The target was the Mce-associated membrane protein from Nocardiopsis.

Target sequence: MAVTGCATDVSDPVSEPTRTPPALAAPASPSPEELALDAYRGMWGVVVEGSHEGAVGHPDLEEYASGQALELTTAMLHGAVATGEPATDPEVVDSDLTGSPATVSVEDCVDDSTWVVEDENEGMEGGSRLVAATVVANDGEWRVDDLWLESYGSC

Starting minibinder sequence: MSEERIREFARELARPVGEMEPRDPGDLEERARWEARVVEALDRLIERYPEATDEEIEQAIFSFRKQNPNAAKAAERRLAAR

In silico complex, binder last:
């Protein structure tokens, strides 16, 4: 005869301040690769925002870019007004987290056919191109430090 | 410059952008050599078209800016440094 007890799960009230759902909150701190992708996406976000305003450079670029990438993205904001935005889907392709600085390499097949510069005689509508980015950590802040846009048709 | 000559200038400047792009974007030395060739092409065209104004040269650079921002940045930096 099986003992049919209330299987009382005895809840010991342990006074721990831990209430974290563990698996879904697995990065209480985001991984370096997640931070790098956030910086890369943030950089594009500022470029797109600046392009909609016809900006010449943009002060928020410094939050997401440094070095050559900051110079390039600043130059991309040259006062012409654009509409739309590029379609991005970035992927981490390498990490070197032991270096100084730590680096994450990102590749992205960017389709900018819907990101259209207004009122300039561009000969090209845009298209898909590979973008290669190196994201670096300085003082805990991840920024895109190198950025290279390949020609249209490269992906 | 006449409009025909401005178009010729732009076409001759755009050719290095399209013909000699680095095969390996991770090869920083190859990238630097390619950018230097863009600058050299600009310098040669400025000598060949001494009547070109900075505005006309900027217009020529602008014609490929979306296509290759790296090359446009290199050319504009060179123009501003004159």
């Amino acid at each position: 005869m099986a003992v049919t007890g209330c299987a009382t799960d005895v809840s010991d009230p342990v006074s721990e301040p831990t209430r974290t759902p563990p698996a879904l909150a697995a990065p209480a701190s985001p991984s370096p690769e997640e931070l790098a992708l956030d910086a890369y996406r943030g950089m594009w976000g500022v470029v797109v925002e600046g392009s909609h305003e016809g900006a010449v450079g943009h002060p928020d670029l410094e939050e997401y870019a440094s070095g050559q990438a900051l110079e390039l993205t600043t130059a991309m904001l040259h006062g012409a007004v654009a509409t739309g935005e590029p379609a991005t889907d970035p992927e981490v392709v390498d990490s070197d987290l032991t270096g100084s600085p730590a680096t994450v390499s990102v590749e992205d097949c960017v389709d900018d056919s819907t990101w259209v510069v207004e009122d300039e005689n561009e000969g090209m509508e845009g298209g898909s191109r590979l973008v290669a980015a190196t994201v670096v950590a300085n003082d805990g802040e991840w920024r895109v430090d190198d950025l290279w846009l390949e020609s249209y048709g490269s992906c | 410059m006449s409009e025909e000559r401005i178009r010729e200038f732009a076409r001759e400047l755009a050719r290095p952008v399209g013909e000699m792009e680095p095969r390996d974007p991770g090869d920083l030395e190859e990238r630097a050599r390619w950018e230097a060739r863009v600058v050299e092409a600009l310098d040669r065209l400025i000598e060949r078209y001494p009547e070109a104004t900075d505005e006309e040269i900027e217009q020529a650079i602008f014609s490929f800016r979306k296509q290759n921002p790296n090359a446009a940045k290199a050319a504009e930096r060179r123009l501003a440094a004159r």

All structures and binding effects described here were computed rather than measured, and they may be mistaken.

The first variant carried P69T, in helix 4 of the binder, where the proline had rested against target M76 and L149. It came out far behind the starting design in the prediction. The model could not place it reliably on the target. A polar threonine may have suited this hydrophobic patch poorly, or the backbone may have needed the rigidity of proline.

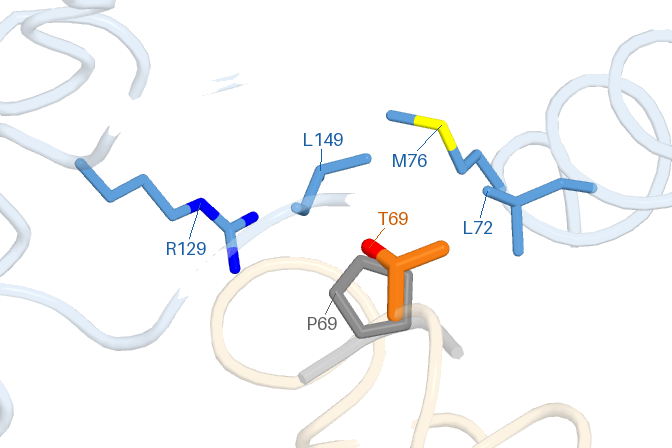
P69T beside target L72, M76, R129 and L149, with the old side chain in gray, the new one in orange and target residues in blue. In every panel, a dashed line is a polar contact in that particular model; the text goes by what most predictions agree on, which may be fewer bonds.

R31V replaced a helix 2 arginine that formed a salt bridge with target D146 and lay against target W148. By the model, this variant was far less likely to bind than the starting design. No dependable binding arrangement emerged. Valine is short and uncharged, so the loss of the salt bridge was a plausible cause.

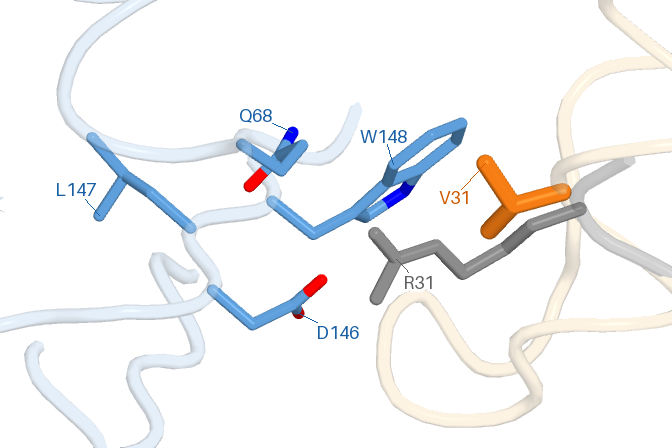
R31V overlaid on the starting pose, near target D146 and W148.

In helix 4, N70F changed an asparagine that touched target W148 and hydrogen-bonded to the backbone of target L149. The variant scored far below the starting design, and its position on the target was uncertain. A phenyl ring cannot supply that hydrogen bond and may also have crowded the site.

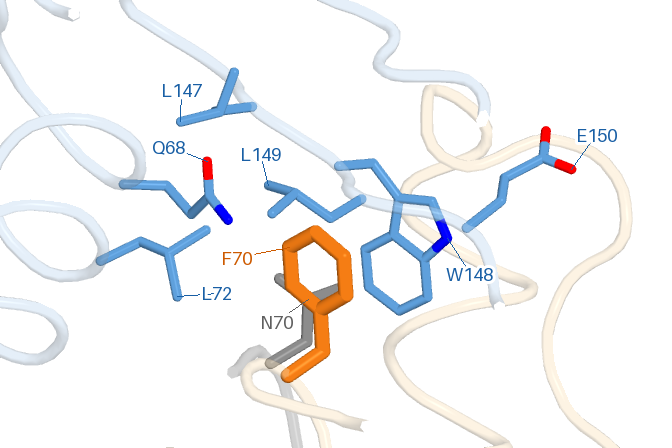
N70F overlaid on the starting pose, near target L147, W148 and L149.

R31P put proline in place of the arginine that engaged target D146 and W148. The prediction left it far behind the starting design, without a trustworthy complex. Like valine, proline presumably forfeited the salt bridge, and it may have disturbed helix 2 as well.

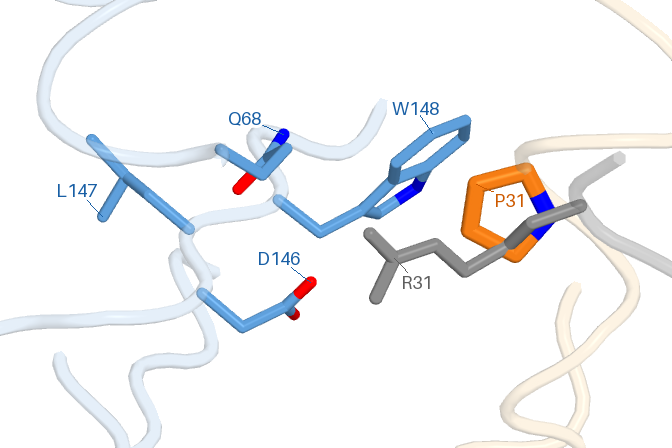
R31P set onto the starting pose, with target D146 and W148.

N70M exchanged the amide that contacted target W148 and L149 for a flexible, nonpolar side chain. Binding was predicted to be far less likely than for the starting design. The new contacts could not be established, but flexibility apparently did not make up for the missing hydrogen bond.

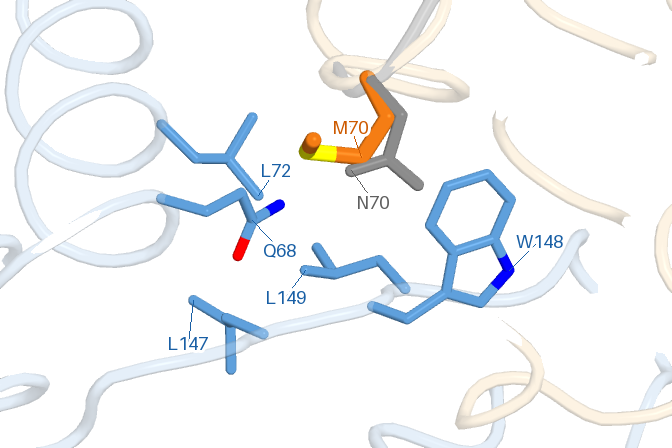
N70M set onto the starting pose, with target L147, W148 and L149.

The next variant combined L28F and R31K in helix 2. Binder L28 had no consistent contact with the target, whereas R31 met target D146 and W148. The pair scored far below the starting design and yielded no reliable complex. Lysine kept the charge but lacked the reach and flat guanidinium group of arginine, which may have mattered, although its effect could not be separated from that of L28F.

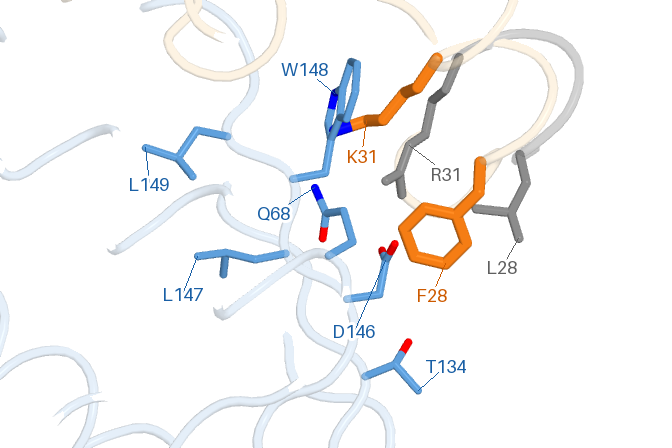
R31K and L28F overlaid on the starting pose, near target T134, D146 and W148.

N70E introduced a negative charge where asparagine had touched target W148 and bonded to the L149 backbone. This variant came out far behind the starting design in the prediction, with no well-defined placement. Glutamate is longer than asparagine and, when charged, cannot donate a hydrogen bond. Taken with N70F and N70M, this suggested a preference for a compact hydrogen-bond donor.

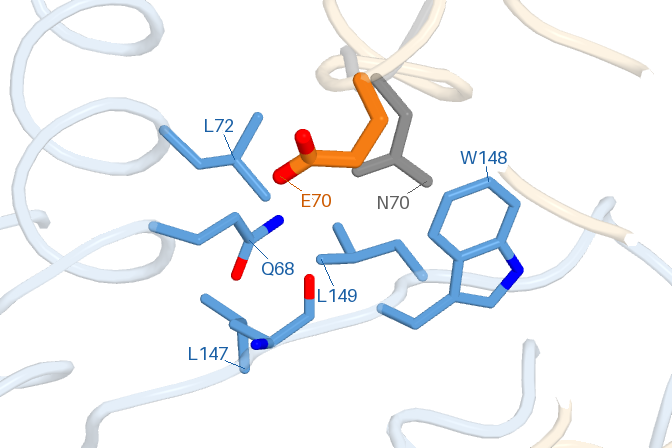
N70E placed on the starting pose, beside target L147, W148 and L149.

In helix 3, Q67Y replaced a glutamine that lay against target M124 and Y152 and hydrogen-bonded through its own backbone to target R129. The model rated the variant far less likely to bind than the starting design and did not settle on a binding mode. A broad, rigid ring may have been hard to fit among these residues.

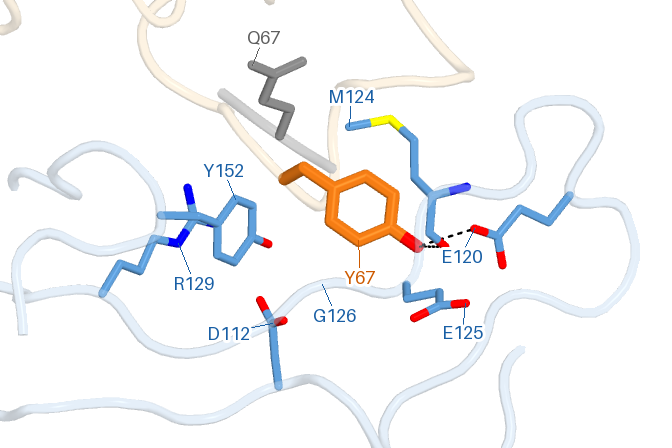
Q67Y with target M124, R129 and Y152.

K73L altered a helix 4 lysine that contacted target E71, L72 and A75 and formed a salt bridge with E71. The variant came out far ahead of the starting design in the prediction and became the running best. Leucine remained against E71 and L72 without the salt bridge. Elsewhere, binder R65 gained a hydrogen bond to the backbone of target A75, and the backbone of binder K66 lost one to target Y152. A compact hydrophobic side chain beside L72 was probably worth more than the charge pair.

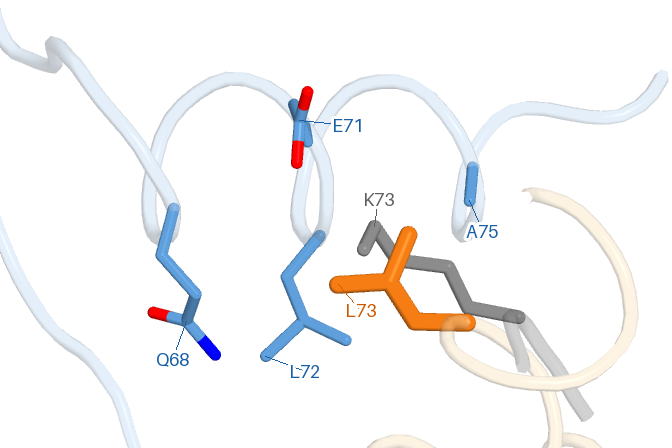
K73L with target Q68, E71, L72 and A75.

On this background, L73M replaced the leucine lying against target E71 and L72. It scored below the running best, so leucine was retained. Methionine touched the same residues, and binder K66 gained a salt bridge with target D112, so the contacts did not explain the decline. The branched, less flexible leucine may simply have fitted better.

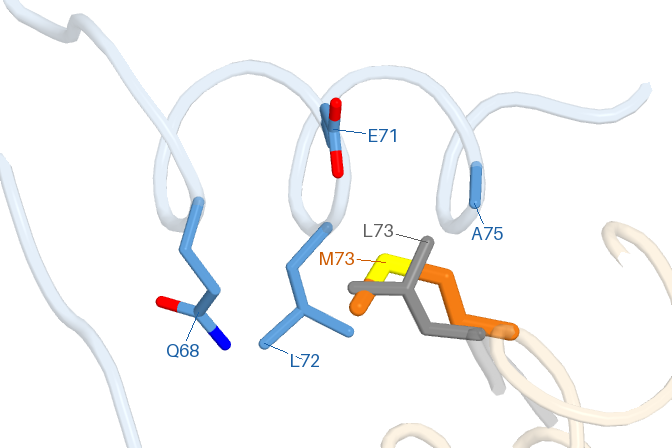
L73M beside target Q68, E71, L72 and A75.

K66M and N70H were made together. In the running best, binder K66 in helix 3 hydrogen-bonded to the backbone of target W115 and, through its own backbone, to target R129. Binder N70 bonded to the backbones of target L147 and L149 and touched W148. By the model, the variant was less likely to bind than the running best. M66 traded its hydrogen bonds for packing against target W115 and V117, while H70 contacted target L72, W148 and L149 and kept only the bond to L149. The lost hydrogen bonds may have outweighed contacts gained by binder E21, F62 and P69, but neither substitution was tested alone.

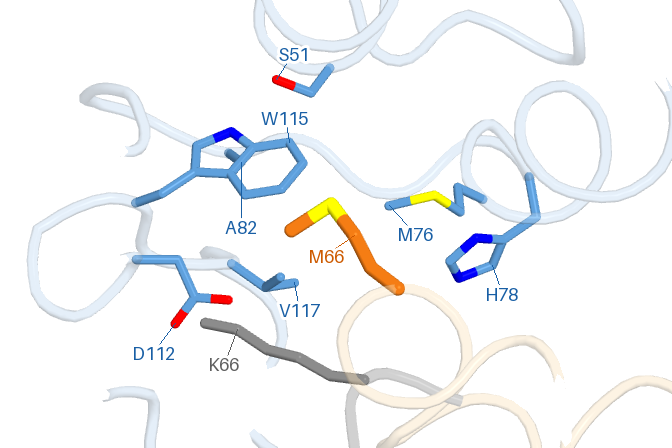
K66M with target D112, W115 and V117.

Another pair, K66A and L73Y, changed the lysine bonded to target W115 and R129 and the leucine beside target E71 and L72. This variant scored far below the running best. A66 preserved the backbone bond to R129 but lost the bond to W115. Y73 touched target Q68, E71 and L72 and hydrogen-bonded to E71. The cost could have come from shortening the lysine, from accommodating a large polar ring, or from both.

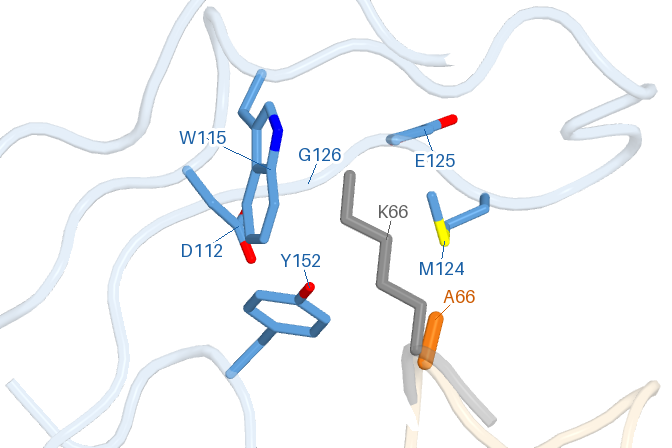
K66A with target D112, W115 and Y152.

R23P replaced an arginine in a binder loop that made no lasting contact with the target. The prediction put the variant ahead of the running best, and R23P was carried forward with K73L. The new proline settled against target W148, while binder P22 lost its contact with that residue and binder E21 lost a hydrogen bond to target S151. Binder K66 also gained packing and a salt bridge with target D112. Proline may have stiffened the loop while presenting a nonpolar ring to the tryptophan.

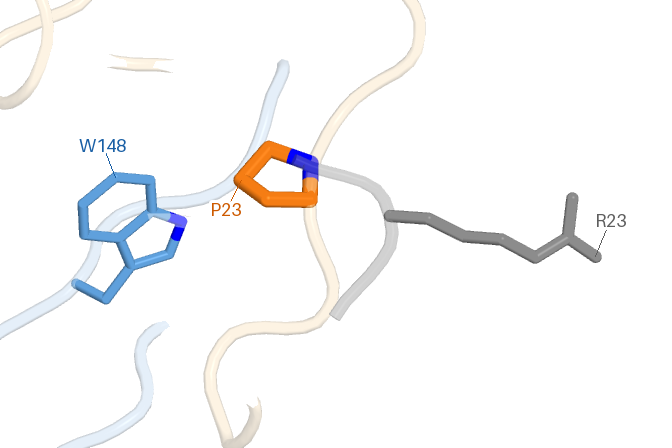
R23P next to target W148.

N68Y and E76L changed peripheral binder residues: N68, in the loop before helix 4, only grazed target R129, and E76, within that helix, just reached target A75. The variant scored above the running best, and both substitutions were kept. Y68 had no persistent target contact, and L76 still only brushed A75. However, binder R65 exchanged its packing against A75 for hydrogen bonds to the backbones of target M76 and H78, and binder L73 reached target Q68. The benefit may therefore have been indirect, and it could not be assigned to either substitution.

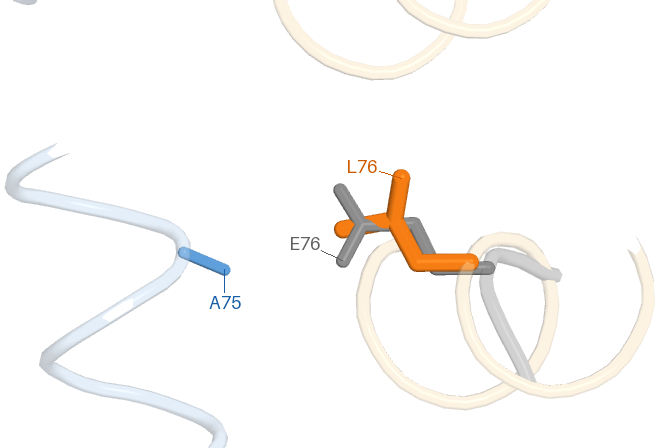
E76L next to target A75.

Q67R substituted arginine for the glutamine that contacted target M124, Y152 and R129. By the model, it was about as likely to bind as the running best, which stayed unchanged. Arginine kept the backbone bond to R129 and the contact with Y152, but not that with M124. The position seemed to accept a flexible polar side chain more readily than tyrosine, although Q67Y had been tested on a different background.

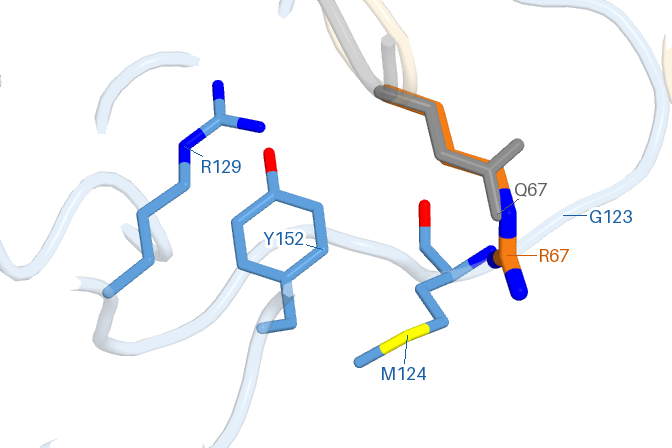
Q67R with target G123, M124, R129 and Y152.

R7H changed a helix 1 arginine that had no regular contact with the target. The variant came out roughly level with the running best in the prediction and was not adopted. Histidine formed no stable contact either, which probably explained the lack of effect.

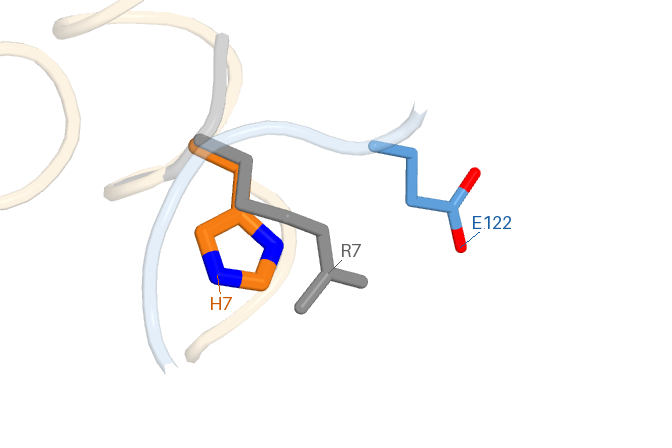
R7H with target E122.

The best design overall carried R23P, N68Y, K73L and E76L. It scored far above the starting design, and its interface was predicted with confidence.

Final sequence: MSEERIREFARELARPVGEMEPPDPGDLEERARWEARVVEALDRLIERYPEATDEEIEQAIFSFRKQYPNAALAALRRLAAR

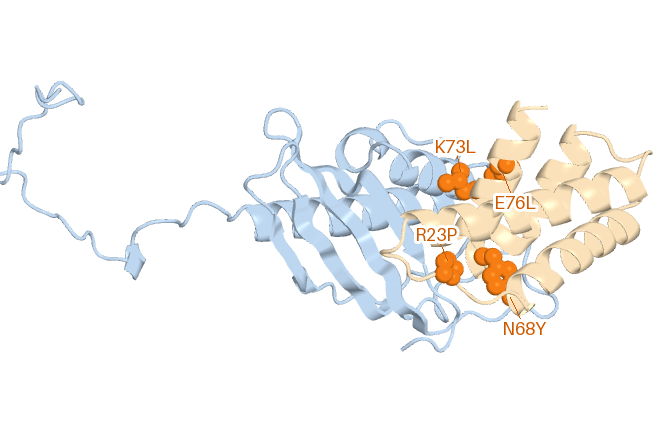
The whole final complex, with the target in pale blue, the binder in pale orange and side chains that differ from the start as orange spheres.

Overall, the predictions favored a binder that surrounded target W148, here with P23, P25, R31, W34 and N70, and anchored itself with polar contacts nearby. They preferred arginine at binder position 31, paired with target D146, and asparagine at 70, bonded to the backbones of target L147 and L149. Beside target L72 they favored compact nonpolar residues, proline at 69 and leucine at 73, while binder R77 supplied a salt bridge to target E71. Binder helix 3 completed the interface: F62 met target H78, R65 bonded to the neighboring target backbone, K66 engaged target D112 and W115, and either glutamine or arginine at 67 lay against target Y152.

The predictions argued against valine or proline at binder position 31, tyrosine at 67, threonine at 69, phenylalanine, methionine or glutamate at 70, and lysine or methionine at 73. L28F with R31K, K66M with N70H, and K66A with L73Y were disfavored only as pairs, just as N68Y and E76L were favored only together.